# Shaping an antibody against a bacterial phosphoribosyl transferase domain protein

Our target is a bacterial phosphoribosyl transferase domain protein, or one domain of it: MVSRGGRPDLAGDALRDVHTPTLLIVGGRDELVLELNRQAQAAIPAVCELAVVPGATHLFEEPGTLERAATLARDWFLEHLVNRP

Our starting binder is an antibody Fv: VH: QVQLQQSGPELVRPGVSVKISCKGSGYTLISGPSHWVKQSHAESLEWIGVISRNGAFINYNQKFKDKATMTVDISSSTAYLELARLTSEDSAIYYCAREKGYSTWLAYWGQGTLVTVSS VL: DIVMTQTPKFLLVSAGDKVTITCKASQSINRDVTWYQQKPGQSPKLLIYYASRRHTGVPDRFTGSGYGTDFTFTISTVQAEDLAVYFCQQVFEYPFTFGGGTKVEIK

Backbone model:
Amino acid sequence: MVSRGGRPDLAGDALRDVHTPTLLIVGGRDELVLELNRQAQAAIPAVCELAVVPGATHLFEEPGTLERAATLARDWFLEHLVNRP
Amino acid sequence: QVQLQQSGPELVRPGVSVKISCKGSGYTLISGPSHWVKQSHAESLEWIGVISRNGAFINYNQKFKDKATMTVDISSSTAYLELARLTSEDSAIYYCAREKGYSTWLAYWGQGTLVTVSS
Amino acid sequence: DIVMTQTPKFLLVSAGDKVTITCKASQSINRDVTWYQQKPGQSPKLLIYYASRRHTGVPDRFTGSGYGTDFTFTISTVQAEDLAVYFCQQVFEYPFTFGGGTKVEIK
Repeated sequence: MVSRGGRPDLAGDALRDVHTPTLLIVGGRDELVLELNRQAQAAIPAVCELAVVPGATHLFEEPGTLERAATLARDWFLEHLVNRP
Repeated sequence: QVQLQQSGPELVRPGVSVKISCKGSGYTLISGPSHWVKQSHAESLEWIGVISRNGAFINYNQKFKDKATMTVDISSSTAYLELARLTSEDSAIYYCAREKGYSTWLAYWGQGTLVTVSS
Repeated sequence: DIVMTQTPKFLLVSAGDKVTITCKASQSINRDVTWYQQKPGQSPKLLIYYASRRHTGVPDRFTGSGYGTDFTFTISTVQAEDLAVYFCQQVFEYPFTFGGGTKVEIK
């Protein structure tokens, strides 16, 4: 599962039921969303990584930031489809 | 339990190049990007750059763009730093470090590789 | 490039003293500062990330605080094993620049 600039914190207690490997992608300049995703990461029991894209805001409109987010998502899917134990 | 093991010290003449290795072990299947850091003396750390685990993303500190080349071998979990056209100013300890996941902070550090450039 | 101005450069203290180290960023970096400890002959070790969060296994005498440009790292009750050089680093934007370091010695 991959989220970009999302609000996984809105799931509340349901986060404890997430058992799928999860990648949370957040822009480094997107301070409020970043803090909320750190809180959500702490609540998810499955493998959950928070990937911070330096220089990116909420919409990833800065040069190279959307491409970086897409690369992170692609690499996550390949890692968890090909190299999953 | 992630461990980073760097290659041994290098003593080289000016003008040649060296290639430093940094091999990861432990639970590294989803380990994050590798960073390289130069330490010229006890109170001087300089960030050289970052390379993703599969090499698809690279960002160099512009200061080192013409000096340093970062590569990776994903099958061996090894990152490499090549330093070109060495001068005495390149004498330093070079560290590899890895992020905890994609966090941006350097949770795992190698033991360092001393590079000495002699005349 | 974001400049991290770290002060003081040197502290000589007694065991039990409070140590305070500051880093000032040349622009706002929100909470994207990390703090490292480097003991003599060792590689750096992560202590604090995201301005105030302790890395796993780091004793609670090590704390960090700050937001924006001004950041503080504190050792509440310094111990002999805390003899080290301490570094801040911003991780807000590339290149990820370090502060100039603070050498802490115990008398």

H: and L: mark heavy- and light-chain residues, numbered sequentially along each chain; unprefixed residues are the target's. All structures and binding effects here are predictions from modelled interfaces, not measurements.

The heavy chain faces a helical stretch bearing Arg68, Asp75 and Glu79, and strand residues including Leu23 and Val52. The light chain meets Arg29 and Pro54 in loops, and Glu31 and Arg38 in helices. We compare each mutant with the parent, the best design so far.

## 1. H:Leu29 and L:Asn30

True or false: changing H:leucine 29 to tyrosine and L:asparagine 30 to glycine costs predicted binding? True, binding is lost, and the parent stays.

In the parent, H:Leu29 in CDR-H1 grazes Glu79 and Asn83, while L:Asn30 in CDR-L1 rests against Glu31. The mutant has no reliable pose, so we cannot tell which mutation is responsible.

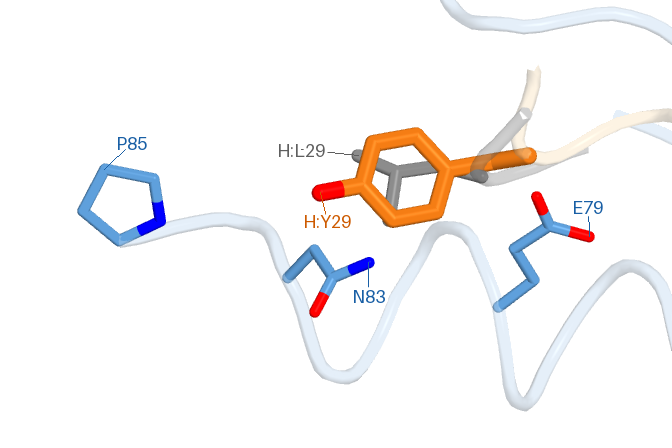
H:leucine 29 to tyrosine near Glu79, Asn83 and Pro85, with the old side chain gray, the new one orange and target residues blue. Throughout, dashed lines are the polar contacts of just the one model drawn; a bond that most other predictions lack is treated as absent in the text.

## 2. H:Phe57

Does H:phenylalanine 57 to glutamine tighten or loosen the modelled complex? It loosens it, so we discard the mutation.

This CDR-H2 ring lies against Arg68, and the glutamine mutant cannot be placed with confidence. A flat aromatic face plausibly suits arginine better than a flexible amide does.

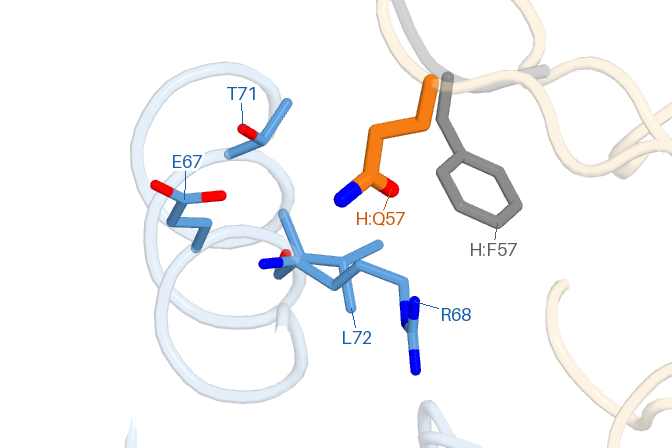
H:phenylalanine 57 to glutamine, with Glu67, Arg68, Thr71 and Leu72.

## 3. L:Tyr94

Would you keep L:tyrosine 94 to proline or drop it? Drop it; predicted binding suffers.

The tyrosine in CDR-L3 covers Pro54, whereas the mutant yields no trustworthy pose. Proline removes the aromatic ring and constrains the backbone, and either could matter.

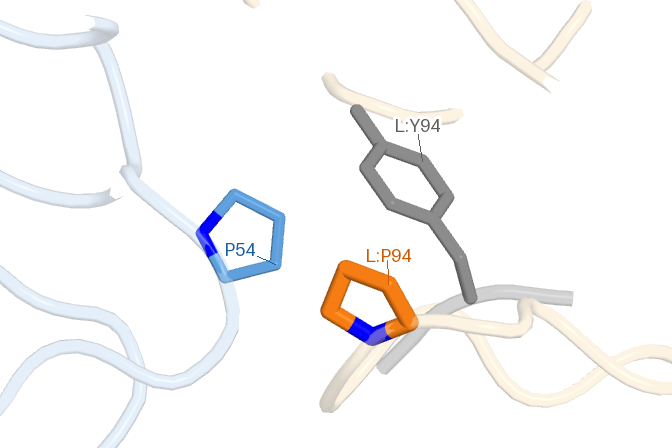
L:tyrosine 94 to proline, with Pro54.

## 4. L:Asn30

Does L:asparagine 30 to phenylalanine enhance predicted affinity? No, it is comparable, and the parent stands.

The ring keeps asparagine's contact with Glu31 and also reaches Arg29, while L:Phe92 gains a backbone hydrogen bond with Gly55. Extra contacts evidently need not bring a benefit.

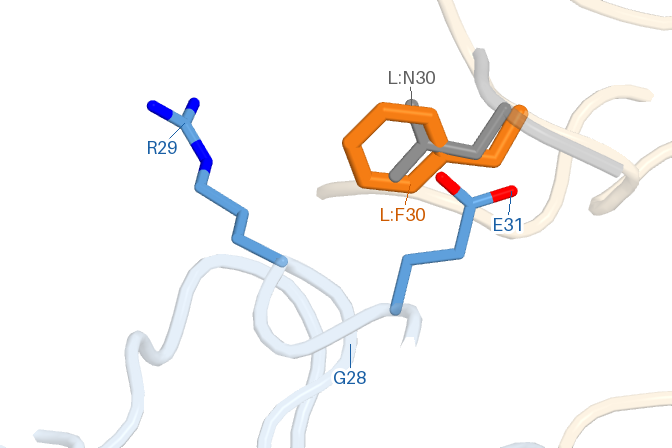
L:asparagine 30 to phenylalanine, with Gly28, Arg29 and Glu31.

## 5. H:Tyr102 and H:Ser103

Do H:tyrosine 102 to isoleucine and H:serine 103 to methionine favour or disfavour modelled binding? They disfavour it, and we keep neither.

In CDR-H3, H:Tyr102 nestles against Leu23, Ala51 and Leu72 and makes a backbone hydrogen bond with Val52; H:Ser103 only brushes Leu50 and Val52. No dependable pose emerges. Losing the ring is a likely cause, though methionine may contribute.

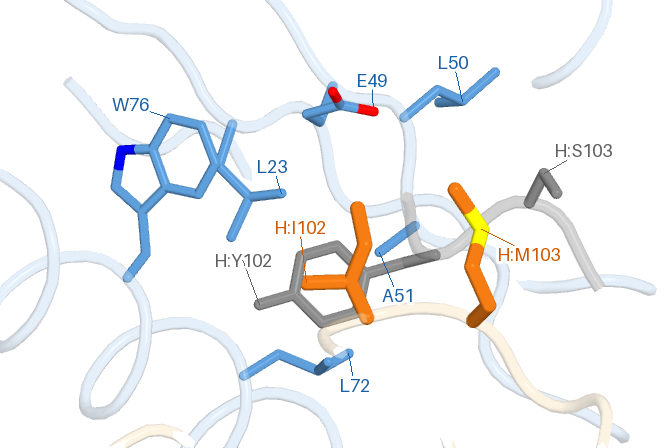
H:tyrosine 102 to isoleucine and H:serine 103 to methionine, with Leu23, Glu49, Leu50, Ala51, Leu72 and Trp76.

## 6. L:Glu93

Does L:glutamate 93 to aspartate weaken predicted binding? No, it looks unaffected, so we stay with the parent.

Both acids form a salt bridge from CDR-L3 to Arg29, which apparently accepts either length. H:Thr104 leaves Val52 at no evident cost.

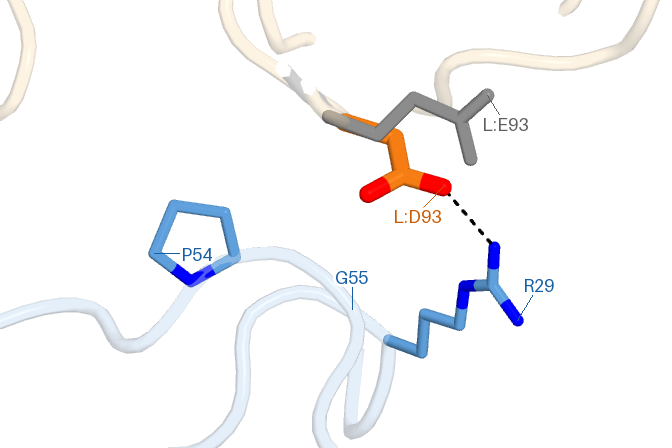
L:glutamate 93 to aspartate, with Arg29, Pro54 and Gly55.

## 7. L:Phe92

True or false: L:phenylalanine 92 to valine costs predicted binding? False; it gains binding, and this mutant becomes the parent.

Valine preserves the CDR-L3 contact with Arg29 and adds a backbone hydrogen bond with Gly55, while L:Ser28 gains one to Arg29. The loops may settle better, but the Gly55 bond also appeared in mutant 4 without benefit.

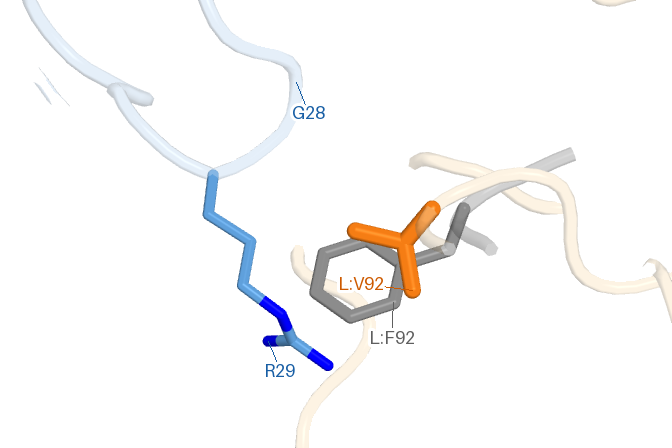
L:phenylalanine 92 to valine, with Gly28 and Arg29.

## 8. L:Asn30

Does L:asparagine 30 to leucine tighten or loosen the modelled complex? Neither; it is about the same, and asparagine stays.

Leucine trades contact with Glu31 for contact with Arg29. As with phenylalanine, the position seems to tolerate a nonpolar side chain without rewarding it.

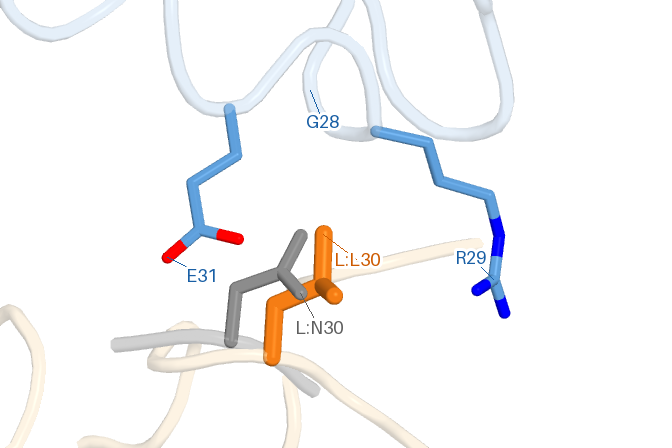
L:asparagine 30 to leucine, with Gly28, Arg29 and Glu31.

## 9. H:Leu29 and H:Asn54

Would you keep H:leucine 29 to serine together with H:asparagine 54 to aspartate? Keep them; predicted binding improves, giving a new parent.

Where leucine hardly reached Glu79, serine hydrogen-bonds to it. In CDR-H2, position 54 exchanges a hydrogen bond to Asp75 for a salt bridge with Arg74, although Asp75's like charge remains close.

H:Ile30 now lies against Asp75, Leu78 and Glu79, while CDR-H3 gives up contacts with Val52 and Leu72. The heavy chain seems to shift its grip toward the helix, but this pair alone cannot apportion the credit.

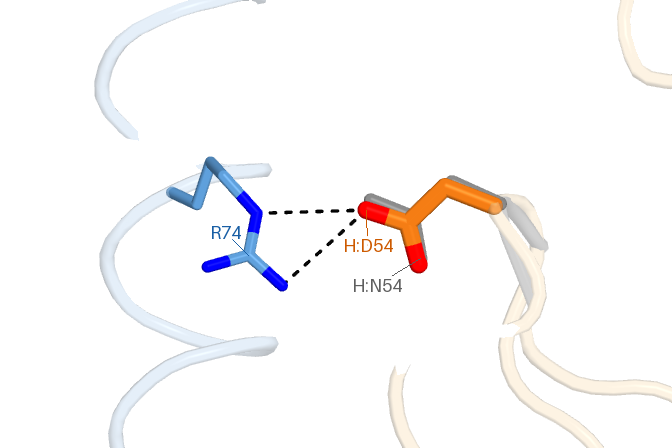
H:asparagine 54 to aspartate, with Arg74 and the old binder laid onto the new pose.

## 10. H:Asp54

Does returning H:aspartate 54 to asparagine enhance predicted affinity? No, it diminishes it, so aspartate stays.

The Arg74 salt bridge gives way to the earlier Asp75 hydrogen bond. H:Tyr102 regains Val52 and Leu72, and H:Arg53 pairs with Glu79, but H:Ile30 loses Asp75 and Leu78. This reversal isolates aspartate's contribution, suggesting that its charge helps hold the shifted arrangement.

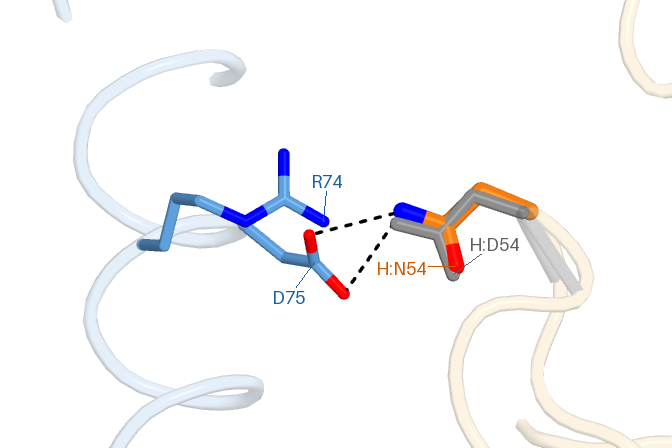
H:aspartate 54 to asparagine, with Arg74, Asp75 and the old binder laid onto the new pose.

## 11. H:Ser29 and L:Asp32

Do H:serine 29 to arginine and L:aspartate 32 to glycine favour or disfavour modelled binding? They strongly disfavour it, and both are discarded.

Arginine abandons serine's bond to Glu79 for a salt bridge with Glu49, and glycine loses aspartate's faint contact with Gly28. H:Tyr102 also loses hydrogen bonds to Glu79 and the Trp76 backbone. The new salt bridge apparently cannot compensate, though we cannot blame either mutation alone.

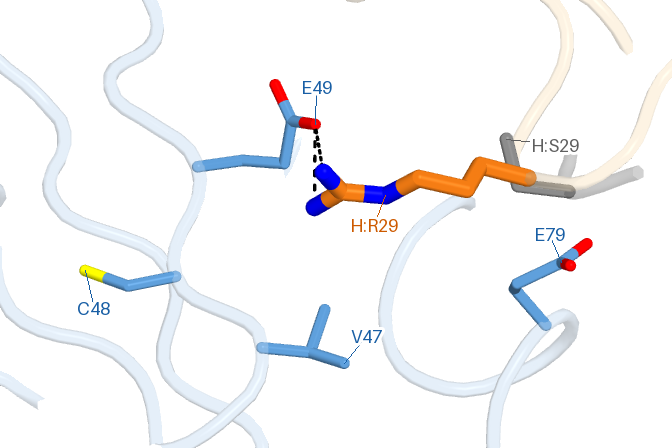
H:serine 29 to arginine, with Val47, Cys48, Glu49, Glu79 and the old binder laid onto the new pose.

## 12. H:Tyr102

Does H:tyrosine 102 to proline weaken predicted binding? Yes, greatly, and we retain tyrosine.

In this parent, tyrosine sits against Leu23, Glu49, Asp75 and Trp76, hydrogen-bonding to Glu79 and the backbones of Asp75 and Trp76. Proline touches only Glu49 and Ala51, and CDR-H1 loses contacts too. Proline probably lacks both the reach and the polar tip to bridge strand and helix.

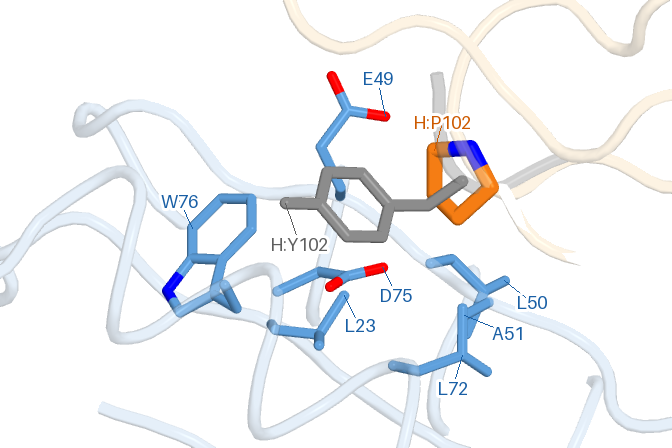
H:tyrosine 102 to proline, with Leu23, Glu49, Leu50, Ala51, Leu72, Asp75 and Trp76.

## 13. L:Tyr50

True or false: L:tyrosine 50 to threonine costs predicted binding? False; binding is retained without a gain, so the parent stands.

The CDR-L2 tyrosine leans on Arg38 and hydrogen-bonds to it, while threonine scarcely reaches it. New salt bridges, from L:Asp32 to Arg38 and L:Arg31 to Glu35, may make up the difference.

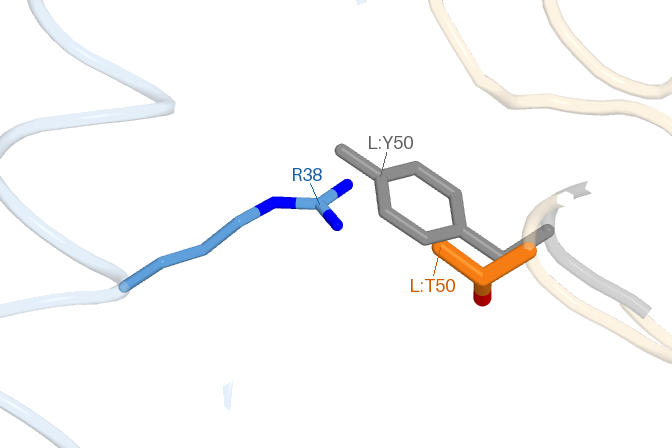
L:tyrosine 50 to threonine, with Arg38.

## 14. H:Phe57 and L:Tyr94

Do H:phenylalanine 57 to tyrosine and L:tyrosine 94 to phenylalanine tighten or loosen the modelled complex? They loosen it considerably, and neither is kept.

One hydroxyl is added and another removed. H:Tyr57 keeps Arg68 but loses Glu67, and L:Phe94 still covers Pro54. Elsewhere, H:Glu99 loses its salt bridge with Arg68, H:Ile30 leaves Leu78, and CDR-H3 returns to Val52 and Leu72. The grip on the helix may be slipping, through either mutation or both.

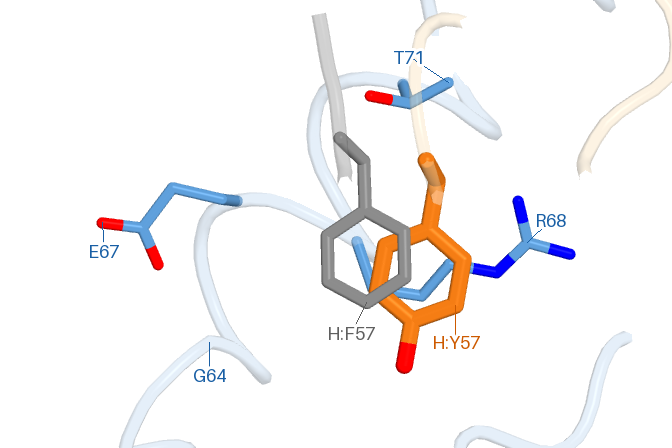
H:phenylalanine 57 to tyrosine, with Gly64, Glu67, Arg68 and Thr71.

## 15. H:Pro33 and L:Val92

Would you keep H:proline 33 to alanine together with L:valine 92 to phenylalanine? Keep them; predicted binding improves, and this becomes the parent.

Alanine, like proline, only skims Arg68, and phenylalanine retains valine's contacts with Arg29 and Gly55. H:Ser31 gains packing and a hydrogen bond with Asp75, while CDR-L1 loses bonds to Gly28 and Arg29. Removing proline may free CDR-H1, but neither mutation is tested alone here, and valine's earlier advantage may depend on its surroundings.

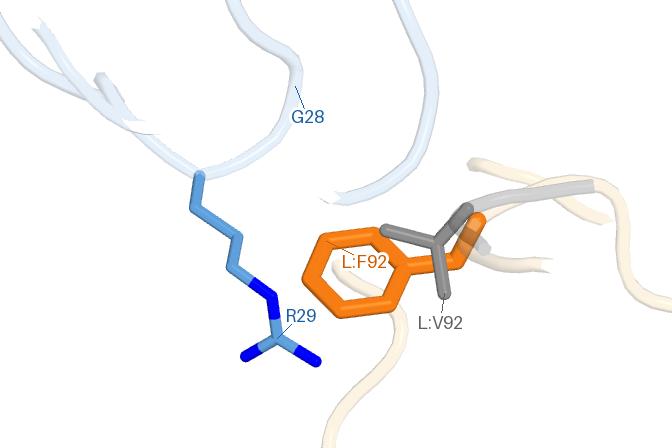
L:valine 92 to phenylalanine, with Gly28 and Arg29.

## 16. H:Tyr102

Does H:tyrosine 102 to asparagine enhance predicted affinity? No, it falls sharply, so tyrosine stays.

Asparagine hydrogen-bonds to Glu49 and touches Leu23, Ala51 and Leu72, but forfeits tyrosine's bonds to Asp75, Trp76 and Glu79. H:Ser31 also loses Asp75. Polarity without tyrosine's length and ring appears insufficient.

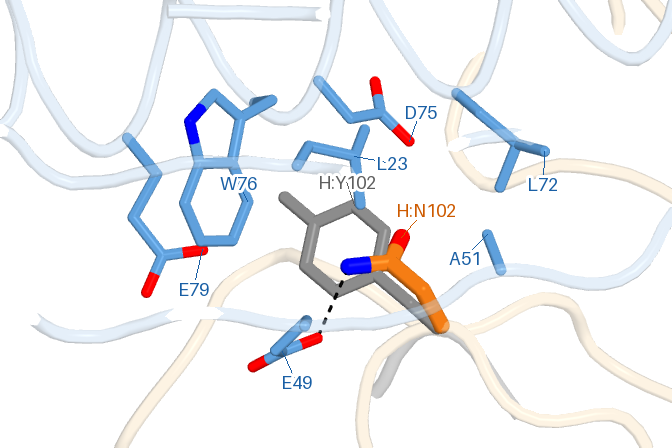
H:tyrosine 102 to asparagine, with Leu23, Glu49, Ala51, Leu72, Asp75, Trp76 and Glu79.

## 17. L:Asn30 and L:Arg31

Do L:asparagine 30 to phenylalanine and L:arginine 31 to aspartate favour or disfavour modelled binding? They do neither, and the parent remains.

Phenylalanine gives up asparagine's hydrogen bond to Glu31 but touches both Glu31 and Arg29. L:Arg31 has no stable partner in this parent, whereas aspartate pairs with Arg38. L:Tyr50 loses its hydrogen bond to Arg38, so the exchanges may cancel.

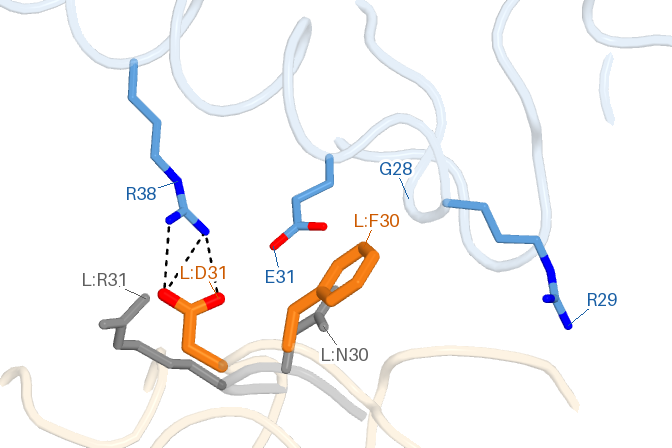
L:asparagine 30 to phenylalanine and L:arginine 31 to aspartate, with Gly28, Arg29, Glu31 and Arg38.

## 18. L:Arg31 and L:Val91

Do L:arginine 31 to aspartate and L:valine 91 to isoleucine weaken predicted binding? No, it looks unaffected, and we adopt neither.

Aspartate again replaces an unpaired arginine and bridges to Arg38, which L:Tyr50 now leaves. In CDR-L3, isoleucine grazes Pro54 just as valine does. Arg38 seems simply to change partners.

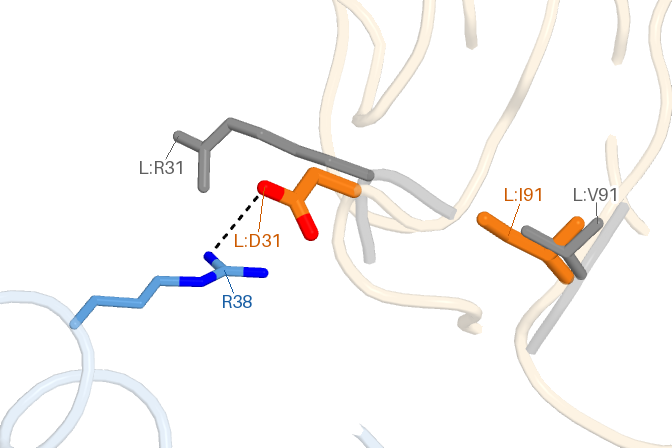
L:arginine 31 to aspartate and L:valine 91 to isoleucine, with Arg38.

## What does this target want?

The best design overall is mutant 15: VH: QVQLQQSGPELVRPGVSVKISCKGSGYTSISGASHWVKQSHAESLEWIGVISRDGAFINYNQKFKDKATMTVDISSSTAYLELARLTSEDSAIYYCAREKGYSTWLAYWGQGTLVTVSS VL: DIVMTQTPKFLLVSAGDKVTITCKASQSINRDVTWYQQKPGQSPKLLIYYASRRHTGVPDRFTGSGYGTDFTFTISTVQAEDLAVYFCQQVFEYPFTFGGGTKVEIK

It carries H:leucine 29 to serine, H:proline 33 to alanine and H:asparagine 54 to aspartate, with the light chain back at its starting sequence. Its predicted binding is far better than the start's, although the modelled interface is only moderately confident.

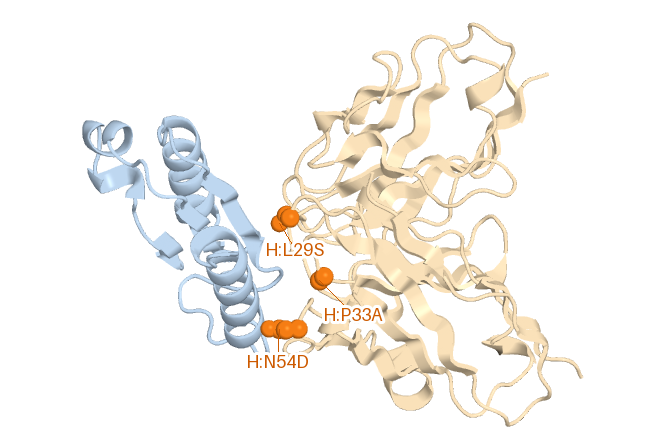
The whole final complex, with the target pale blue, the binder pale orange and side chains that differ from the start as orange spheres.

The predictions favour a heavy chain that grips the helix from Arg68 to Glu79. The clearest preferences are H:Tyr102, spanning from Leu23 to Asp75, Trp76 and Glu79, and H:Asp54, paired with Arg74. H:Phe57 suits Arg68, which also pairs with H:Glu99. In CDR-H1, the favoured combination has H:Ser29 and H:Ser31 bonding to Glu79 and Asp75, with H:Ile30 against Leu78 and alanine at H:33.

On the light chain, the predictions favour L:Tyr94 over Pro54, with an acid at L:93 and valine or phenylalanine at L:92 beside Arg29. Positions L:30, L:31 and L:50 tolerate several changes without gain.

The models argue against shortening H:Tyr102, neutralising H:Asp54, or placing glutamine at H:57 or proline at L:94. Bulky residues at H:29 and the hydroxyl swap between H:57 and L:94 also warrant caution, though that evidence comes only from paired mutations.